Researcher: One tyrosine on this target, a dynein light chain, sits where both chains of an antibody Fv converge.

The target sequence is: MSHLDKVQPVIKNSDMSVEMQKEVEEVAKKAIDYCNTDKEIATFIKDDFRSRYHGTWHCIVGRNFGSFVTFERSYYIYLYVGQLAILLFKTG

The starting Fv is: VH: EVQLVQSGAEVKKPGSSVKVSCKASGYTNTNYLAHWVRQAPGQGLEWIGEIFVAYGRTNYNQKFKDRATLTVDKSTSTAYMELSSLRSEDTAVYYCARDNFLFEDGKRKIIWGQGTLVTVSS VL: DIQMTQSPSSVSASVGDRVTITCKASQGIVNFFAWYQQKPGKSPKLLIYAANNLQSGVPSRFSDSGSGTDFTLTISSLQPEDFATYFCQQDYGFQFTFGGGTKVEIK

Computed backbone of the complex, before any changes:
Amino acid sequence: MSHLDKVQPVIKNSDMSVEMQKEVEEVAKKAIDYCNTDKEIATFIKDDFRSRYHGTWHCIVGRNFGSFVTFERSYYIYLYVGQLAILLFKTG
Amino acid sequence: EVQLVQSGAEVKKPGSSVKVSCKASGYTNTNYLAHWVRQAPGQGLEWIGEIFVAYGRTNYNQKFKDRATLTVDKSTSTAYMELSSLRSEDTAVYYCARDNFLFEDGKRKIIWGQGTLVTVSS
Amino acid sequence: DIQMTQSPSSVSASVGDRVTITCKASQGIVNFFAWYQQKPGKSPKLLIYAANNLQSGVPSRFSDSGSGTDFTLTISSLQPEDFATYFCQQDYGFQFTFGGGTKVEIK
Repeated sequence: MSHLDKVQPVIKNSDMSVEMQKEVEEVAKKAIDYCNTDKEIATFIKDDFRSRYHGTWHCIVGRNFGSFVTFERSYYIYLYVGQLAILLFKTG
Repeated sequence: EVQLVQSGAEVKKPGSSVKVSCKASGYTNTNYLAHWVRQAPGQGLEWIGEIFVAYGRTNYNQKFKDRATLTVDKSTSTAYMELSSLRSEDTAVYYCARDNFLFEDGKRKIIWGQGTLVTVSS
Repeated sequence: DIQMTQSPSSVSASVGDRVTITCKASQGIVNFFAWYQQKPGKSPKLLIYAANNLQSGVPSRFSDSGSGTDFTLTISSLQPEDFATYFCQQDYGFQFTFGGGTKVEIK
């Protein structure tokens, strides 16, 4: 069992449904546990959501970045898991 | 196409250990989970555990945590499951399954090995 | 541990029948679930994952529904090749566990 089970994700901004937000939280915790680099974590999350919802997904992972993106309505989330910031959104 | 080929059937005595191998052929990146699942005769599927091949991180079913050990050899693209302190109830077909998360096309795909019969008898 | 309770354990059905199989999770698992088919002497085969994501080559007569704790698999018009055992499976968190299975047999 991952030590990340005790870390509560903090959603900073999202227009996703509550159910989809829960999915992101679980997928993000898995990605952080399995992967070692921010790029691997982003890739894991992006590919998982492509498999669930199809379309074109984008994910950015890091500790200190600004963002301003255009996204498909209802498919945007920005959250923290510990110190790691995660941006996930769909464009098509 | 990726295929998983498992080691051959084994007959073991109670109290011993068994180590089953699962070799991936074809394209073999390491960004996937290898699951181990067993099926006793006439019974359902029972998950033993998983290992993330790239980094060797494991998660186990609590039932098996003290007896099962999952490892990988990345140089040969081979996953291993070792089960110790065998007893007759461990007689089953043992499967490996590849669960690709970091797919080139973003598709979730789970590929199963052919299974390995392990028989535990006196 | 998350328990998956699958029912019925077996079904006797005729070609053309509608077959419904249910699974109940012991806690909410959102949509972290899948359905598998297994024929005798063969490895399990993934049919559907994460709600209506049919695998390549799976006929449209297979569908699923549910979220949270209650899930169903439906075969709308049973065909001869559908006589098999079906398993639900969950992968919520770091678990990968199966229901007890449902054997679909010729009546």

Modeller: That is target Y34. Binder residues carry a VH or VL label, and numbering is sequential along each chain. The structures, and whether each swap helps, harms or preserves binding, are computed rather than measured.

Researcher: Does the VL N31S variant show enhanced affinity over the start?

Modeller: Yes, predicted affinity is enhanced, making this the baseline, the design that further steps build on. In CDR-L1, serine keeps asparagine's hydrogen bonds to target E23 and R52 but no longer rests against E23. A smaller polar group may fit more easily between these charged residues.

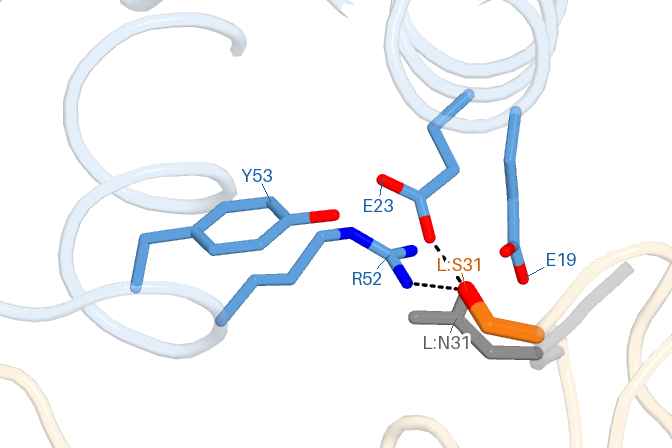
VL N31S near target E23 and R52, with the old side chain gray, the new one orange and target residues blue. Dashes in these pictures mark polar contacts in a single prediction; the text counts only contacts that most of the models share.

Researcher: What's VH F101Y likely to do to binding?

Modeller: Likely diminish it. This CDR-H3 ring still meets target F44 and now reaches K30, but VL Y49 lets go of target S51, and VL A50 of target R52. Accommodating the hydroxyl may cost more than the new contacts return.

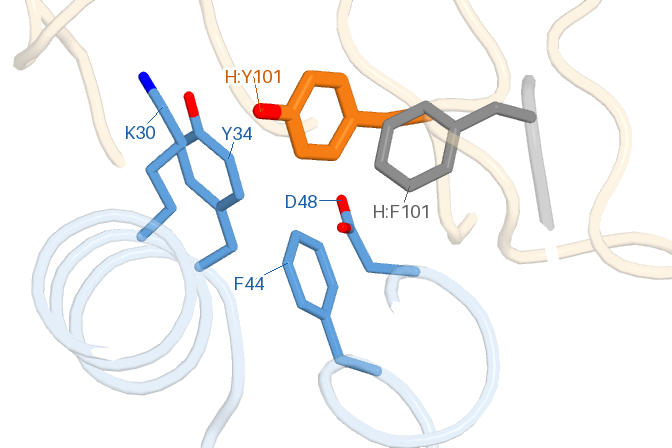
VH F101Y by target K30 and F44, with the old binder overlaid on the new pose.

Researcher: Does VH F101K weaken the interaction?

Modeller: Yes, it is predicted to weaken it greatly. Lysine leaves target F44 and only grazes I11, and the pose shifts. A flexible, charged chain seems a poor substitute for a ring against that hydrophobic surface.

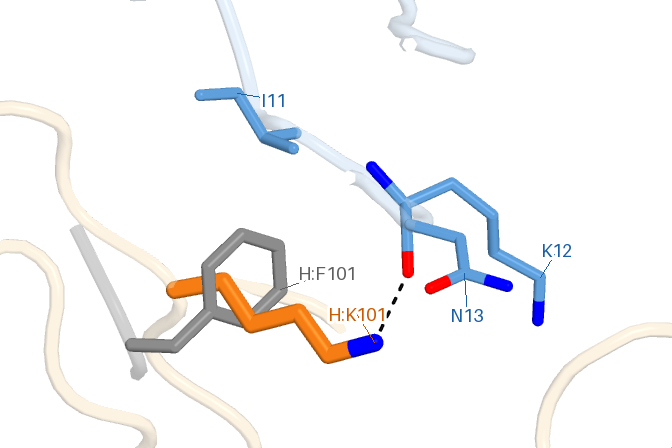
VH F101K by target I11, K12 and N13, with the old binder overlaid on the new pose.

Researcher: After VL Y49S with VL Y92L, does the Fv bind more or less avidly?

Modeller: Less avidly, the prediction suggests. The framework tyrosine, VL Y49, lies against target S51 and hydrogen-bonds to its backbone, whereas serine finds no lasting contact. In CDR-L3, leucine still meets target E26, but its neighbours lose backbone bonds to target E26 and K30. This step alone cannot separate the swaps.

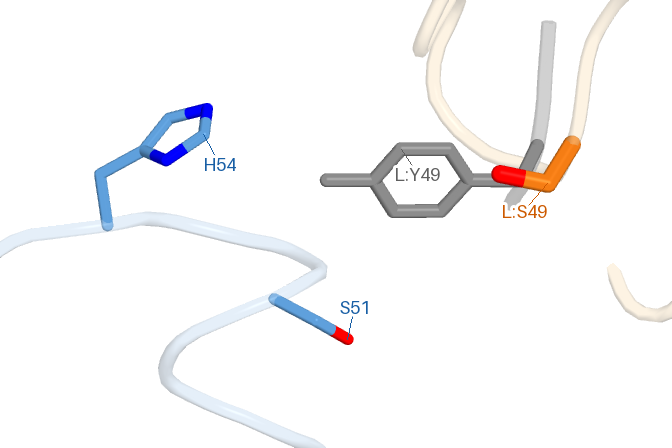
VL Y49S beside target S51 and H54.

Researcher: Might you tell me if VH L33K makes this a weaker binder?

Modeller: Yes, a far weaker one in the prediction. The CDR-H1 leucine rests on target Y34, and with lysine no reliable pose emerges. Burying a charge against that ring is plausibly costly.

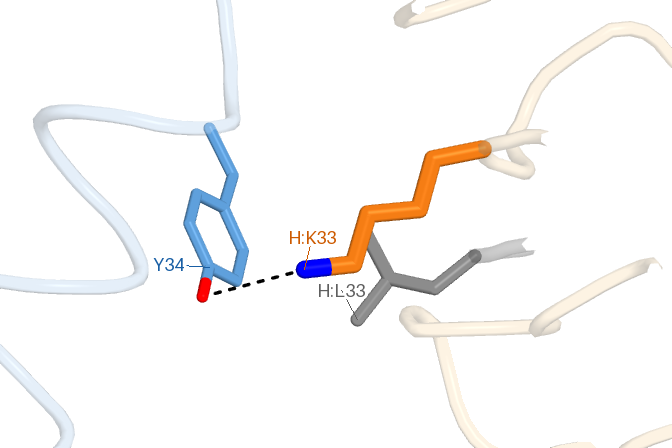
VH L33K beside target Y34.

Researcher: Does VL Y49S alone enhance affinity over the baseline?

Modeller: No, predicted affinity is sharply diminished. The tyrosine's hold on target S51 disappears again, and VL N53 trades its bond to target H54 for one to the S51 backbone. Serine is probably too short to span the gap. The earlier pair fares less badly, so VL Y92L may soften this loss.

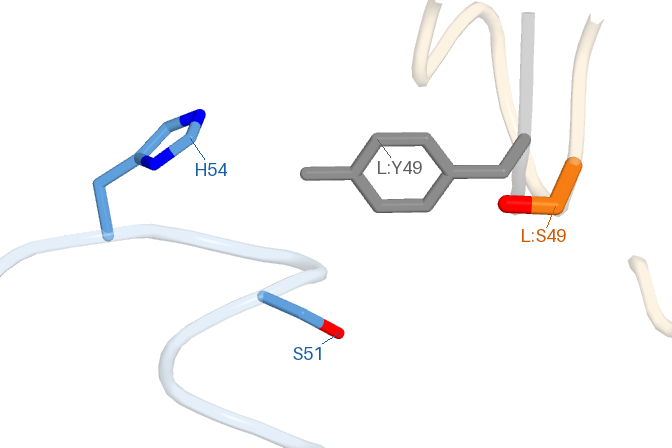
VL Y49S with target S51 and H54.

Researcher: What's VL G93T likely to do to binding?

Modeller: Likely diminish it severely. The backbone of this CDR-L3 glycine hydrogen-bonds to target E26 and K30, while threonine makes no stable contact. Glycine may permit a loop shape that a branched residue resists.

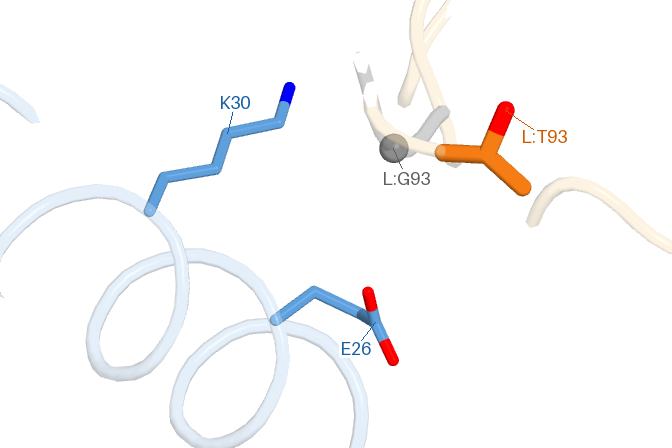
VL G93T near target E26 and K30.

Researcher: Do VL S31N and VL F32Y together weaken the interaction?

Modeller: Yes, the modelled interaction weakens. VL F32 nestles among target E23, E26, V27 and R52; tyrosine keeps only R52 and bonds to target D48 in a shifted pose. The asparagine lacks serine's bond to target E23. The hydroxyl may draw the ring away, though undoing the first swap could also contribute.

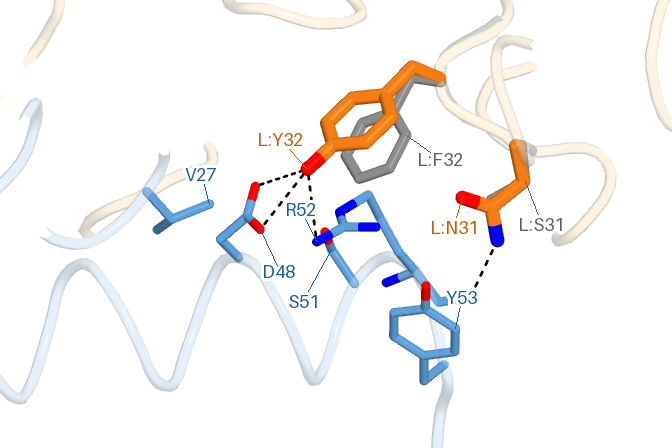
VL F32Y and VL S31N near target V27, D48 and R52, with the old binder overlaid on the new pose.

Researcher: After VH L102R with VL F32D, is binding more or less avid?

Modeller: Much less avid, by prediction, with no dependable pose. VH L102 normally covers target F44, and VL F32 sits beside target E23 and E26. Both swaps put charge into packed positions, and those glutamates could repel aspartate, but neither swap is isolated.

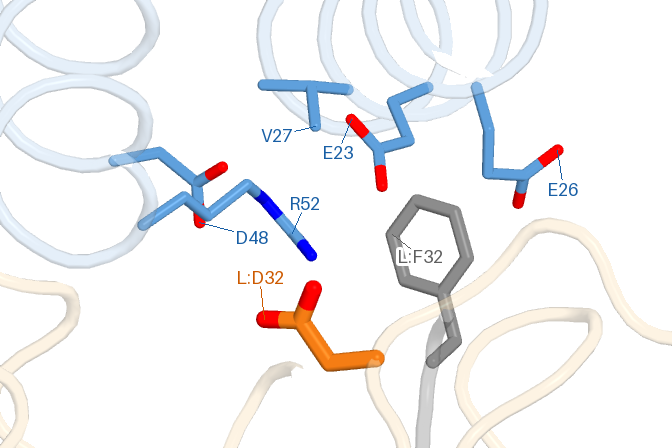
VL F32D among target E23, E26, V27 and R52, with the variant overlaid on the earlier pose.

Researcher: I wonder whether VH R57Q makes this a weaker binder.

Modeller: Yes, it is expected to be much weaker, and its placement becomes uncertain. The CDR-H2 arginine hydrogen-bonds to target N36 and the backbone of D33 and Y34. Glutamine, shorter and with fewer donors, probably cannot reproduce that network.

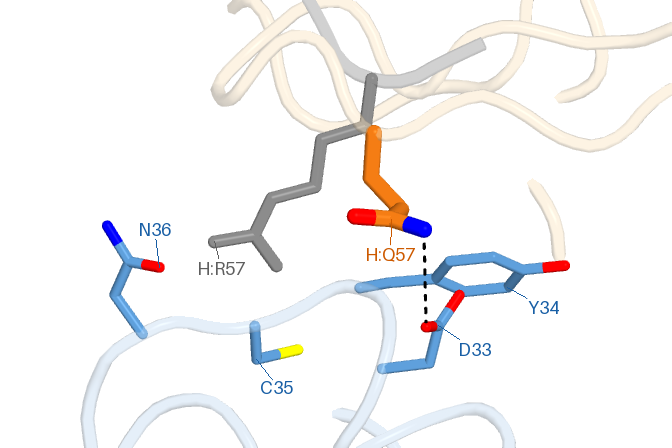
VH R57Q beside target D33, Y34, C35 and N36.

Researcher: Does the VH Y55I variant show enhanced affinity?

Modeller: No, computed affinity is greatly diminished, with no trustworthy pose. This CDR-H2 tyrosine lies along target C35, N36 and E40 and hydrogen-bonds to E40. Isoleucine has neither the flat ring nor the hydroxyl, which may explain the loss.

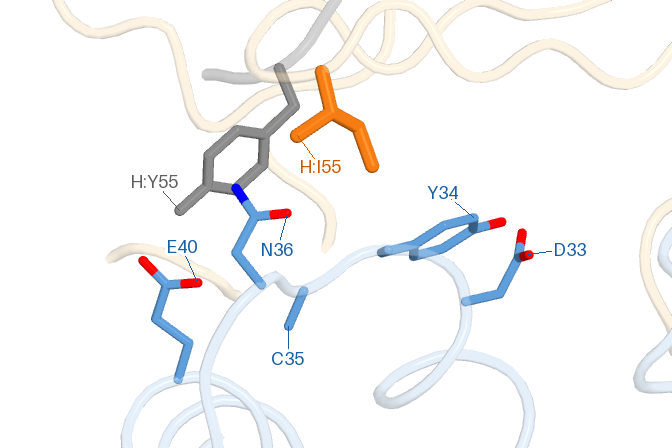
VH Y55I near target C35, N36 and E40.

Researcher: What are VL D91P and VL F94R together likely to do?

Modeller: Likely diminish binding steeply, leaving the complex unresolved. In the baseline, the VL D91 backbone bonds to target K30, and VL F94 touches target D5, K30, D33 and Y34. Proline could distort CDR-L3, and arginine could repel target K30; either might be responsible.

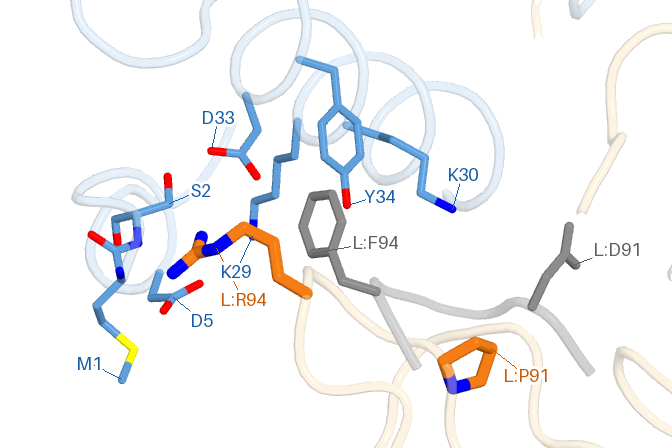
VL F94R and VL D91P near target D5, K30, D33 and Y34.

Researcher: Does VH L33F weaken the interaction?

Modeller: No, the predicted interaction tightens, and this becomes the baseline. Leucine meets only target Y34, while phenylalanine also reaches K30 and F44. VH E50 gains a salt bridge to target K30, although some backbone bonds elsewhere go. The larger ring seems to fill a hydrophobic gap, consistent with lysine faring poorly here.

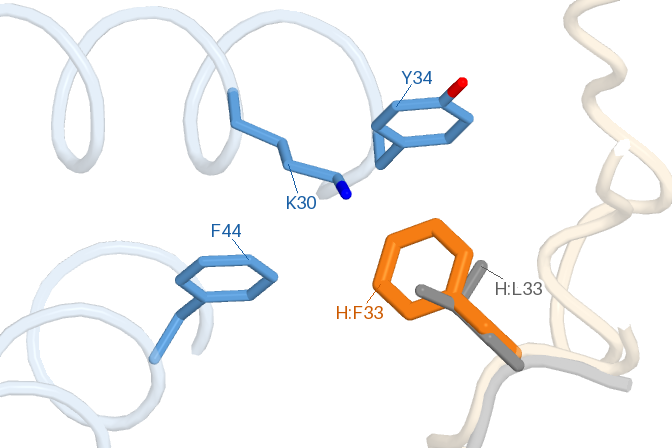
VH L33F among target K30, Y34 and F44.

Researcher: After VL F32V with VL Y49F, does it bind more or less avidly?

Modeller: Far less avidly, the modelling suggests, and no clear pose remains. Valine offers less surface to target E23, E26, V27 and R52, while phenylalanine lacks a hydroxyl for the target S51 backbone. Either loss could matter.

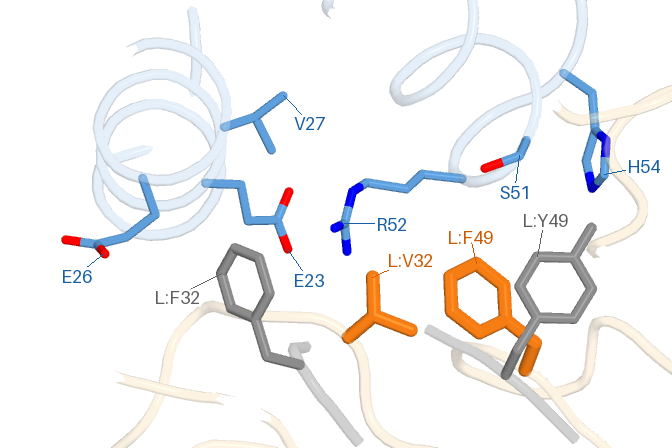
VL F32V and VL Y49F near target V27, S51 and R52, with the variant overlaid on the earlier pose.

Researcher: Could you tell me if VH Y55K with VL S31I makes a weaker binder?

Modeller: Yes, far weaker as predicted, without a convincing pose. Lysine might pair with target E40 but gives up the ring against C35 and N36. Isoleucine's side chain cannot make serine's bonds to target E23 and R52. Their separate costs are unknown.

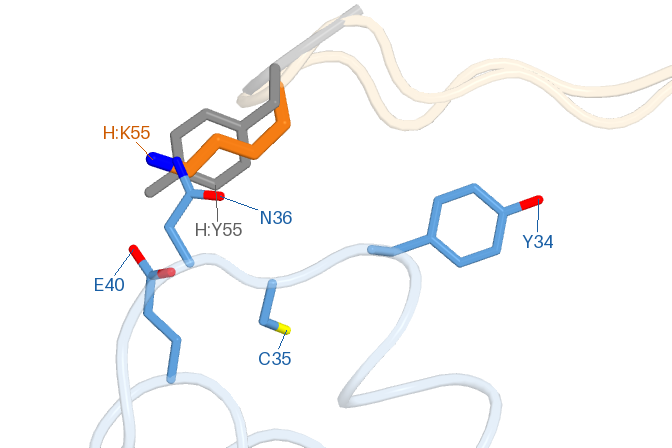
VH Y55K near target C35, N36 and E40, with the variant overlaid on the earlier pose.

Researcher: Does VL V30L with VL F94W show enhanced affinity over the baseline?

Modeller: Yes, predicted affinity is enhanced, and both swaps are kept. Leucine retains valine's contacts with target E19, K22 and E23, while tryptophan keeps target K30 but drops K29. VL S31 adds backbone bonds to target E23 and R52. The larger side chains may seat the loops better, but neither earns the credit alone.

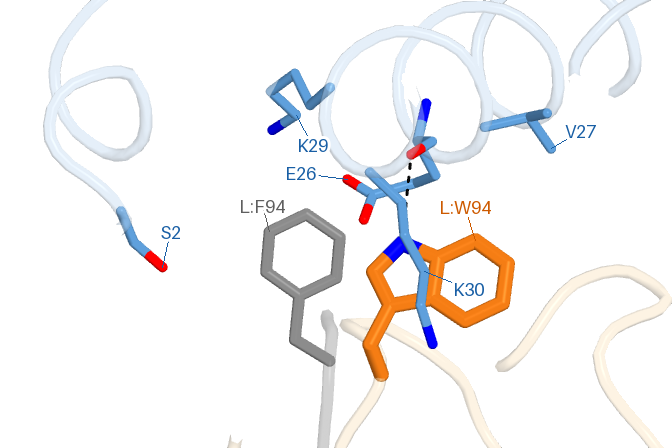
VL F94W near target E26, K29 and K30.

Researcher: What are VH Y55W and VH F103L together likely to do?

Modeller: Likely diminish binding greatly. Tryptophan still touches target N36 and E40 but loses C35 and the hydrogen bond to E40. In CDR-H3, phenylalanine's contacts with target E40 and T43, and its backbone bond to D47, give way to leucine against S51. Both swaps loosen the hold around target E40, a plausible shared cause.

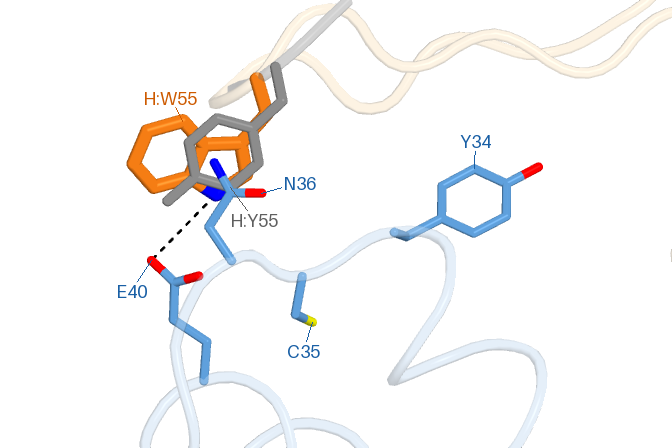
VH Y55W beside target C35, N36 and E40.

Researcher: Which design is best overall?

Modeller: The one carrying VH L33F with VL V30L, N31S and F94W, predicted to bind far better than the start.

Its sequence is: VH: EVQLVQSGAEVKKPGSSVKVSCKASGYTNTNYFAHWVRQAPGQGLEWIGEIFVAYGRTNYNQKFKDRATLTVDKSTSTAYMELSSLRSEDTAVYYCARDNFLFEDGKRKIIWGQGTLVTVSS VL: DIQMTQSPSSVSASVGDRVTITCKASQGILSFFAWYQQKPGKSPKLLIYAANNLQSGVPSRFSDSGSGTDFTLTISSLQPEDFATYFCQQDYGWQFTFGGGTKVEIK

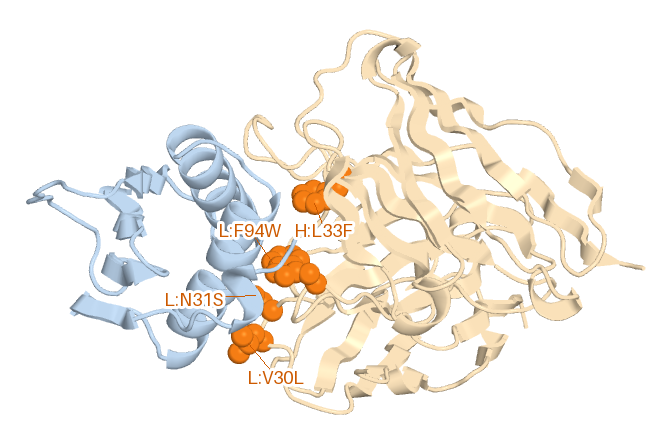
The final complex, with the target pale blue, the binder pale orange and side chains that differ from the start as orange spheres.

Researcher: What does this target want from a binder?

Modeller: The predictions favor nonpolar rings around target Y34 and F44, supplied by VH F33 and F101, with VH E50 pairing with target K30. Along target Y34 to E40, they favor the long hydrogen-bond donor VH R57 and the ring and hydroxyl of VH Y55.

Near target E23 and R52, they prefer small, polar VL S31 beside aromatic VL F32, with VL Y49 reaching target S51. Glycine suits VL position 93, and the bulkier VL L30 and W94 are favored as a pair.

They argue against putting charge into packed hydrophobic positions, shortening side chains that reach the target backbone, and assuming aromatics are interchangeable: even an added hydroxyl at VH F101 lowers predicted binding.